Changing a minibinder against the ribonuclease P/MRP 25 kDa subunit

The target, the ribonuclease P/MRP 25 kDa subunit from Percomorphaceae fish (possibly a single domain of it): MRVKEGSKIRNLLQFASDRMQGEGDSTRTAVRQVVFTGSGRGITKTITCVEILKRKVEGLHQLSKLYFKTVNEIWESPQQEAAALTVETTVPAICILLSKDPLDPQEPGYQPPHPQCS

The starting binder: SDDTILRILLIILEGLAEAVIGPYFNGEGEDDDDDDVDPEIILIALLDAIISFSAIAARKVKRVKDKKLRKKMRDIIEKARRLVEFIEANN

Predicted complex (target, then binder):
Amino acid sequence: MRVKEGSKIRNLLQFASDRMQGEGDSTRTAVRQVVFTGSGRGITKTITCVEILKRKVEGLHQLSKLYFKTVNEIWESPQQEAAALTVETTVPAICILLSKDPLDPQEPGYQPPHPQCS
Amino acid sequence: SDDTILRILLIILEGLAEAVIGPYFNGEGEDDDDDDVDPEIILIALLDAIISFSAIAARKVKRVKDKKLRKKMRDIIEKARRLVEFIEANN
């Protein structure tokens, strides 16, 4: 699931929850893993969604990968006479895997399931 | 590399802190849109994320040789800790 700055947290959580629990309109087998990705200003919302989902669905293992990615921005003059200027921009990015199945705890970025207090 | 991971963690922690303070005060993401999710639940998630990423950063900061980067990260970790304490005291 790609998370952008304008994404609605409720919609992302409902979709992921329905897919992981096999509820809603789908009669398909519940998925055991979901991936959230975000970059730039979308990272905060990505992390927020993941933390909320981990509390809603018990037993989720987490693996997070952090990296920089390059995106191309095109700058054009109003007249379009100059060749379009492509500006390479480096932005931070995160890819978060949530899994009902155990993951390698030695893999960098692993987090165990959220503990549940009685 | 540890330097690269730490730089991303710095950006992430700054963004999480900004989300706690800024978007809820500046009206971005109208209340109706963000009120579809309980604001208290969002705040708790942000605080937990700050705690988790601060712990990861604290482990990695001691491997980094760049003194400026280490100082920036330690400052952000302390700011994040104080922010969590402030928010919890007001709940």

The site spans target helices bearing I9, R10 and I43 through R55, strands bearing Q62 through F68, P92 and I94, and nearby loops. Binder helix 1 lies against the strands, helix 2 crosses the target's I47, I52 and R55, and the acidic loop between them reaches the target's I9 and R10. All structures and binding effects here, however believable, are computed rather than measured. Each mutant is built on the running best and compared with it.

1. If you make L9P+D36L+D48P in the starting binder, predicted binding goes down sharply. Originally, binder L9 rests on target L66, loop residue D36 lies against target R10, and D48 forms a salt bridge with target R55. The mutant has no reliable bound model. Proline lacks the backbone NH that a helix needs, so putting one in each interface helix is the likely problem, though no change is tested alone.

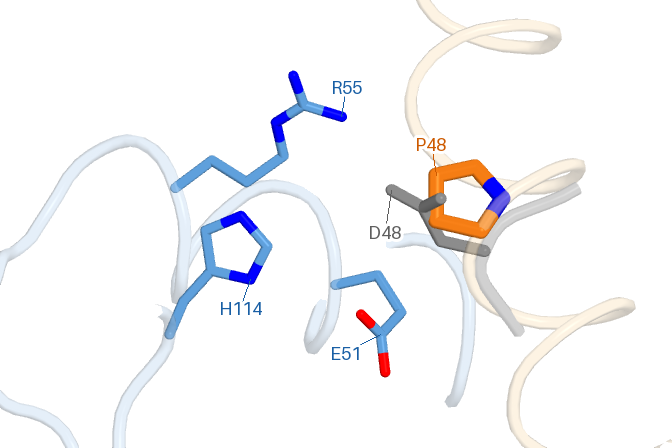
D48P beside target E51, R55 and H114, with the old side chain gray, the new one orange and target residues blue. Each close-up shows one of several predicted models, with close polar atoms joined by dashes; the text follows the consensus of the predictions, so the two can differ.

2. I44Q+F53Y+I56F, predicted call: better. All three sit in helix 2. Y53 keeps the old ring's contact with target I47 and I94 and adds hydrogen bonds to target Q62 and S64, so tyrosine seems well suited to this boundary between greasy and polar surface. I56 only grazes target Q111, whereas F56 lies against target P108 and G109. Position 44 brushes target R55 either way. The credit can't be divided, and the trio becomes the running best.

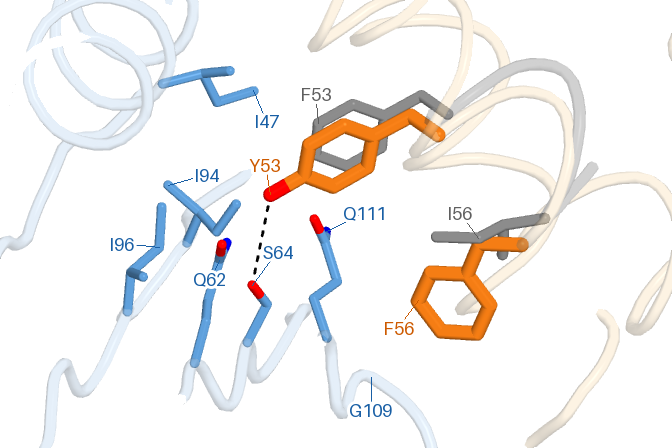
F53Y and I56F with target I47, Q62, S64, I94 and G109.

3. In silico, the affinity of A19D+D33A+R63K is on par with the running best. In helix 1, D19 hydrogen-bonds to target T44, which alanine hardly reaches. Position 33 skims target K8 before and after, and position 63 makes no lasting contact. The new bond may only repay the cost of taking aspartate out of water. Nothing is kept.

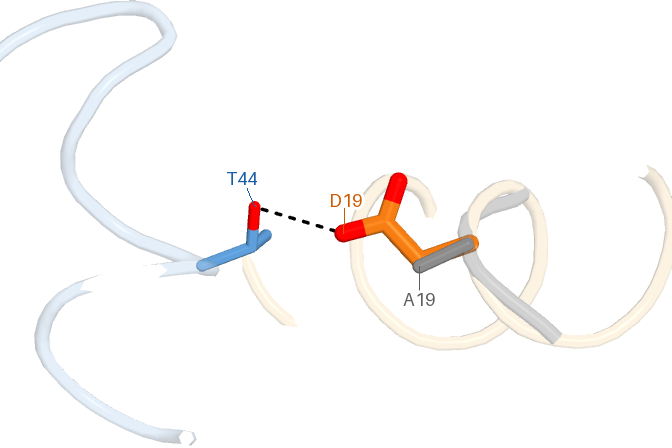
A19D next to target T44.

4. Once V37Y+S52G+R63K is in place, the binder is predicted to bind more tightly. In the loop, Y37 keeps valine's contacts with target I9 and R10 and extends to target L13 and I52, plausibly covering more hydrophobic surface. G52 gives up serine's hydrogen bond to target Q111, but nearby binder A45 and D48 settle against target T48 and E51. K63 stays clear of the target. All three carry forward together.

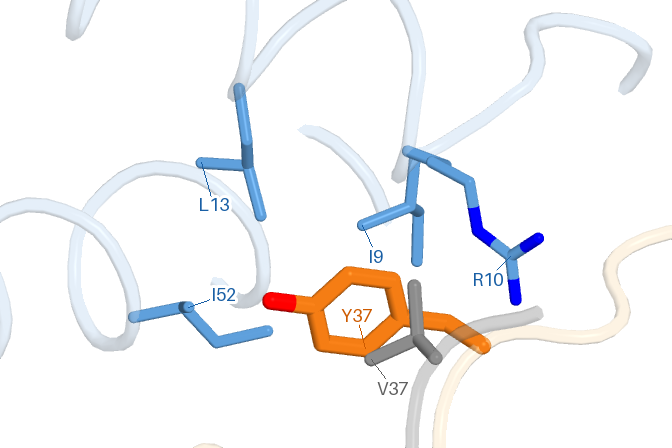
V37Y among target I9, R10, L13 and I52.

5. The predicted outcome of I5T+D33A is a gain in binding. Position 5, in helix 1, only grazes target L66 as either residue, and loop position 33 has no stable partner in either model. The contacts don't explain the gain. This pair joins the running best.

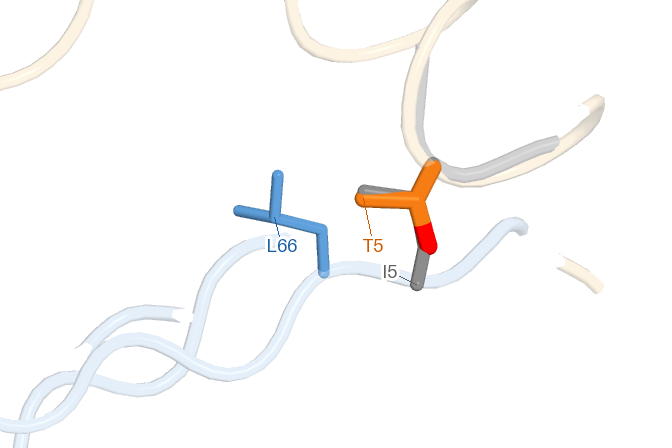
I5T near target L66.

6. If you make I8Y+A49M, expected binding falls a long way. Binder I8 nestles among target L66, Y67, F68 and P92, while A49 in helix 2 sits against target E51. Both replacements are bulkier, and no dependable complex emerges. Crowding at either spot could be responsible, so both changes are dropped.

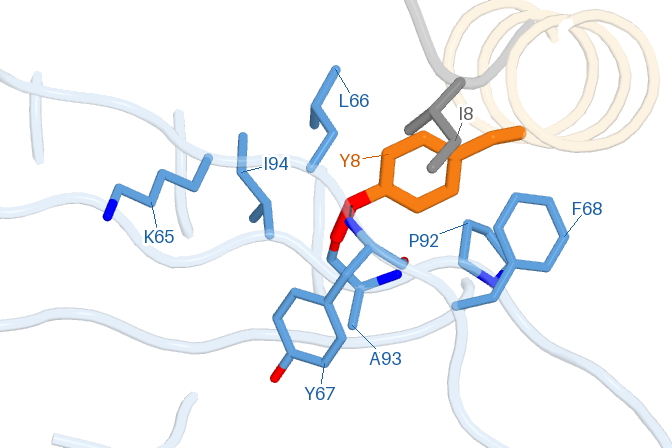
I8Y with target L66, Y67, F68 and P92.

7. I41V+R81K, predicted call: no difference. Valine, one carbon shorter, still meets target I52 from helix 2, and position 81 in helix 3 is off the interface. In the binder loop, A33 gains contact with target K8 and D34 pairs with target K45, without a net benefit. The running best stands.

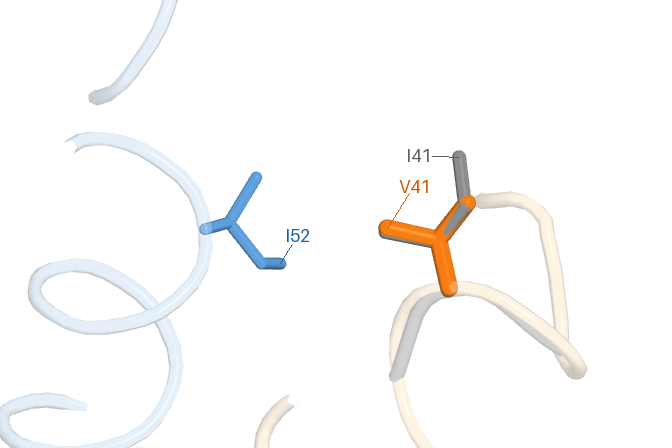
I41V against target I52.

8. In silico, the affinity of I12M+L16R declines steeply relative to the running best. Binder I12 presses on target I43 and L66, and L16, a helical turn along, lightly touches target T44 and I47. The mutant can't be placed with confidence. Arginine may bring charge into a largely nonpolar seam, or flexible methionine may fit less well than isoleucine. Neither is kept.

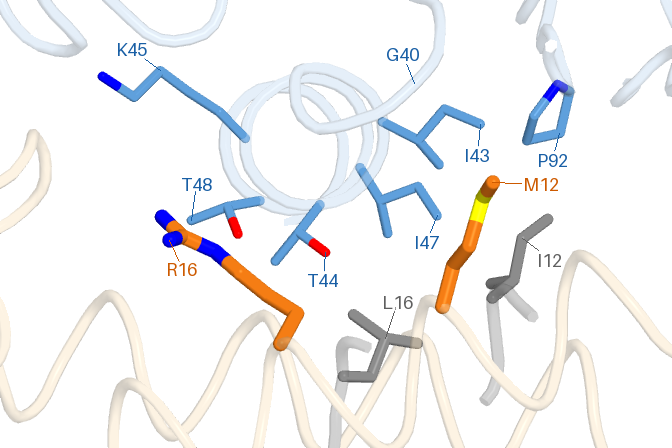
I12M and L16R, laid onto the earlier design's pose, near target I43, T44 and I47.

9. Once I41V is made on its own, the binder is expected to bind as before. Both branched side chains reach target I52, which suggests that isoleucine's extra carbon adds little here. I41 stays.

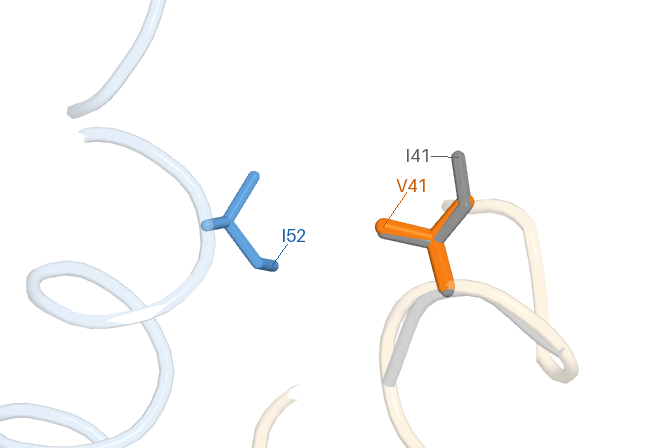
I41V beside target I52.

10. The outcome of R7Q is no real change in predicted binding. Arginine at this helix 1 position has no persistent target contact, and glutamine merely brushes target F68. The charge seems to matter little, and R7 remains.

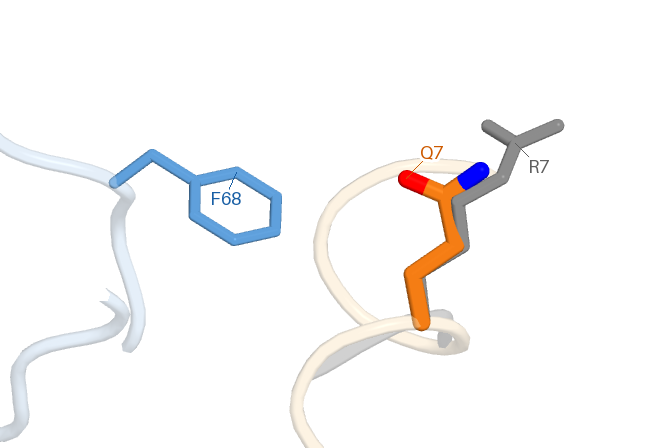
R7Q near target F68.

11. If you make E30A, predicted binding goes up. Neither side chain holds on to the target, but binder D32 now forms a salt bridge with target K45, and binder I42 meets target I9. Removing a charge from this very acidic loop may let it settle differently, an indirect effect. E30A enters the running best.

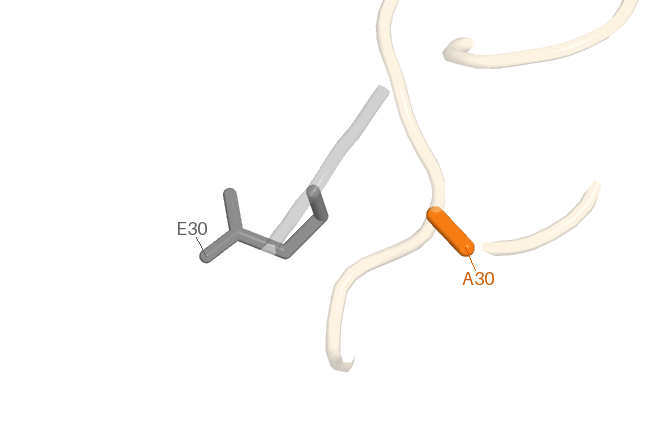
E30A, with no target residue close enough to draw.

12. Y53W+F56H, predicted call: worse. W53 retains contact with target I47, S64 and I94 and adds L66, but loses tyrosine's hydrogen bonds to target Q62 and S64. F56 lies on target L66, P108 and G109, whereas the smaller, more polar histidine only skims the last two. Either loss could account for the decline, and Y53 and F56 stay.

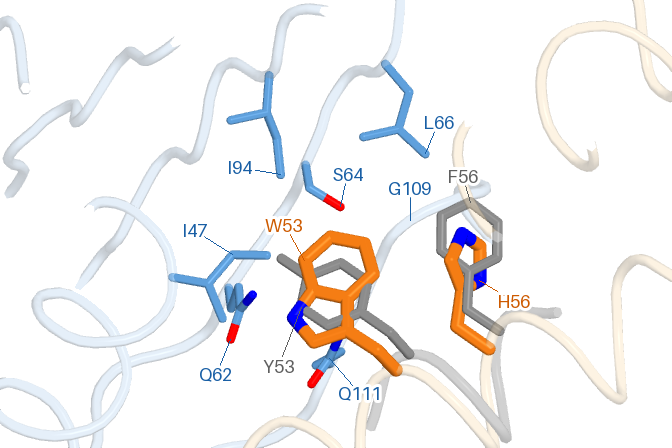
Y53W and F56H with target I47, Q62, S64, L66, I94 and G109.

13. In silico, the affinity of A45L+R59Y drops far below that of the running best. In helix 2, A45 fits against target T48 and I52, while leucine contacts target E51, I52 and R55 instead. Y59 reaches target P108, where arginine has no regular partner. Meanwhile, binder D34 and D35 lose their hydrogen bonds to the target's K8 and I9. Leucine may wedge the helix out of position, though Y59 could share the blame. Both are discarded.

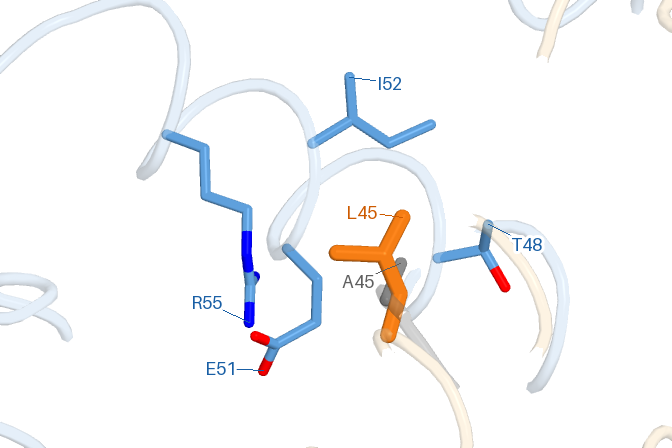
A45L among target T48, E51, I52 and R55.

14. Once D35W+I42N is introduced, the binder is predicted to bind much more loosely. Loop residue D35 hydrogen-bonds to the backbone of target I9 and forms a salt bridge with target K45, while tryptophan finds no lasting contact. I42 in helix 2 rests on target I9 and T48, which polar asparagine hardly touches. Binder D32 also lets go of target K45. Both anchoring and hydrophobic contact seem to suffer, and the pair is dropped.

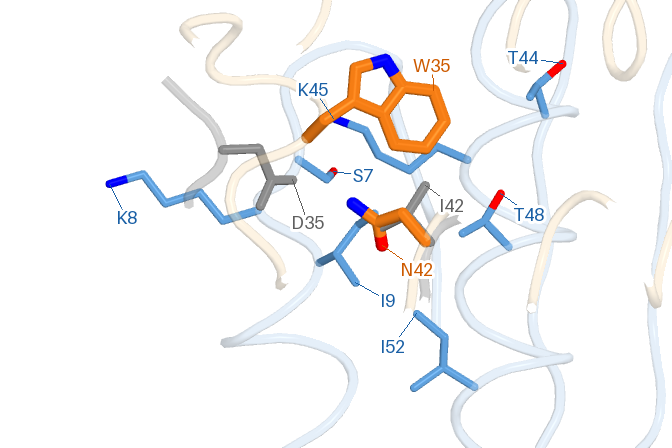
D35W and I42N with target K8, I9, K45 and T48.

15. The predicted outcome of P23L+E40Q is a gain in binding. Neither position, in helices 1 and 2 respectively, engages the target before or after. The binder loop between them shifts: D31 replaces D32 at target K45, A33 takes over the backbone hydrogen bond to target K8, and D34 replaces D35 at the backbone of target I9. Removing a proline or a charge may ease the loop's fit, but these swaps don't clearly explain the gain. Both changes are kept.

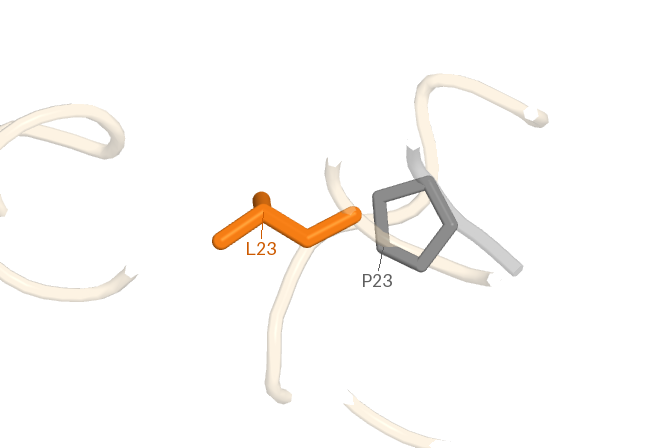
P23L, with no target residue near enough to show.

16. If you make T4K+A45K+D48N, modelled binding goes down heavily. Beforehand, binder T4 touches target F68, A45 sits against target T48 and I52, and D48 pairs with target R55 despite lying close to the like-charged E51. The mutant yields no trustworthy pose. Lysine may be too big for position 45, as leucine may be, and asparagine can't form the salt bridge. The individual effects are unresolved, and none of the changes is kept.

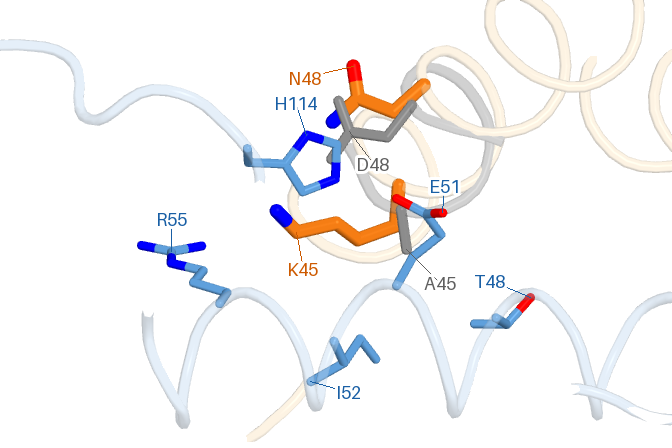
A45K and D48N with target T48, E51, I52, R55 and H114.

The best design overall is mutant 15, which carries I5T+P23L+E30A+D33A+V37Y+E40Q+I44Q+S52G+F53Y+I56F+R63K. It is confidently modelled and predicted to bind far better than the start.

Its sequence: SDDTTLRILLIILEGLAEAVIGLYFNGEGADDADDDYDPQIILQALLDAIIGYSAFAARKVKKVKDKKLRKKMRDIIEKARRLVEFIEANN

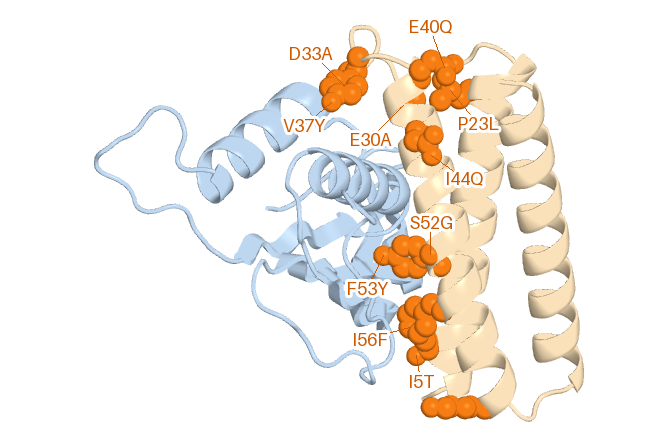
The whole final complex, with the target pale blue, the binder pale orange and side chains that differ from the start as orange spheres.

So what does this target want? On helix 1, the predictions favor aliphatic side chains at 8, 9, 11 and 12, facing target I43, L66, F68 and P92. On helix 2, they favor isoleucine or valine at 41, a hydrophobe at 42, a small residue at 45 and aspartate at 48 for target R55. Further along, they favor tyrosine at 53, whose hydroxyl can reach target Q62 and S64, and phenylalanine at 56 over target P108 and G109. In the loop, they favor tyrosine at 37 against target I9, R10 and I52, with aspartates at 31 and 34 to 36 near target K8, I9, R10 and K45. Position 30 does better as alanine than as glutamate.

The predictions argue against prolines within the interface helices, extra bulk at 8, 45 or 49, charge at 16, and stripping the acids from 35 or 48. Those warnings, like most of the preferences, come from combined changes, so they are less certain for any single position.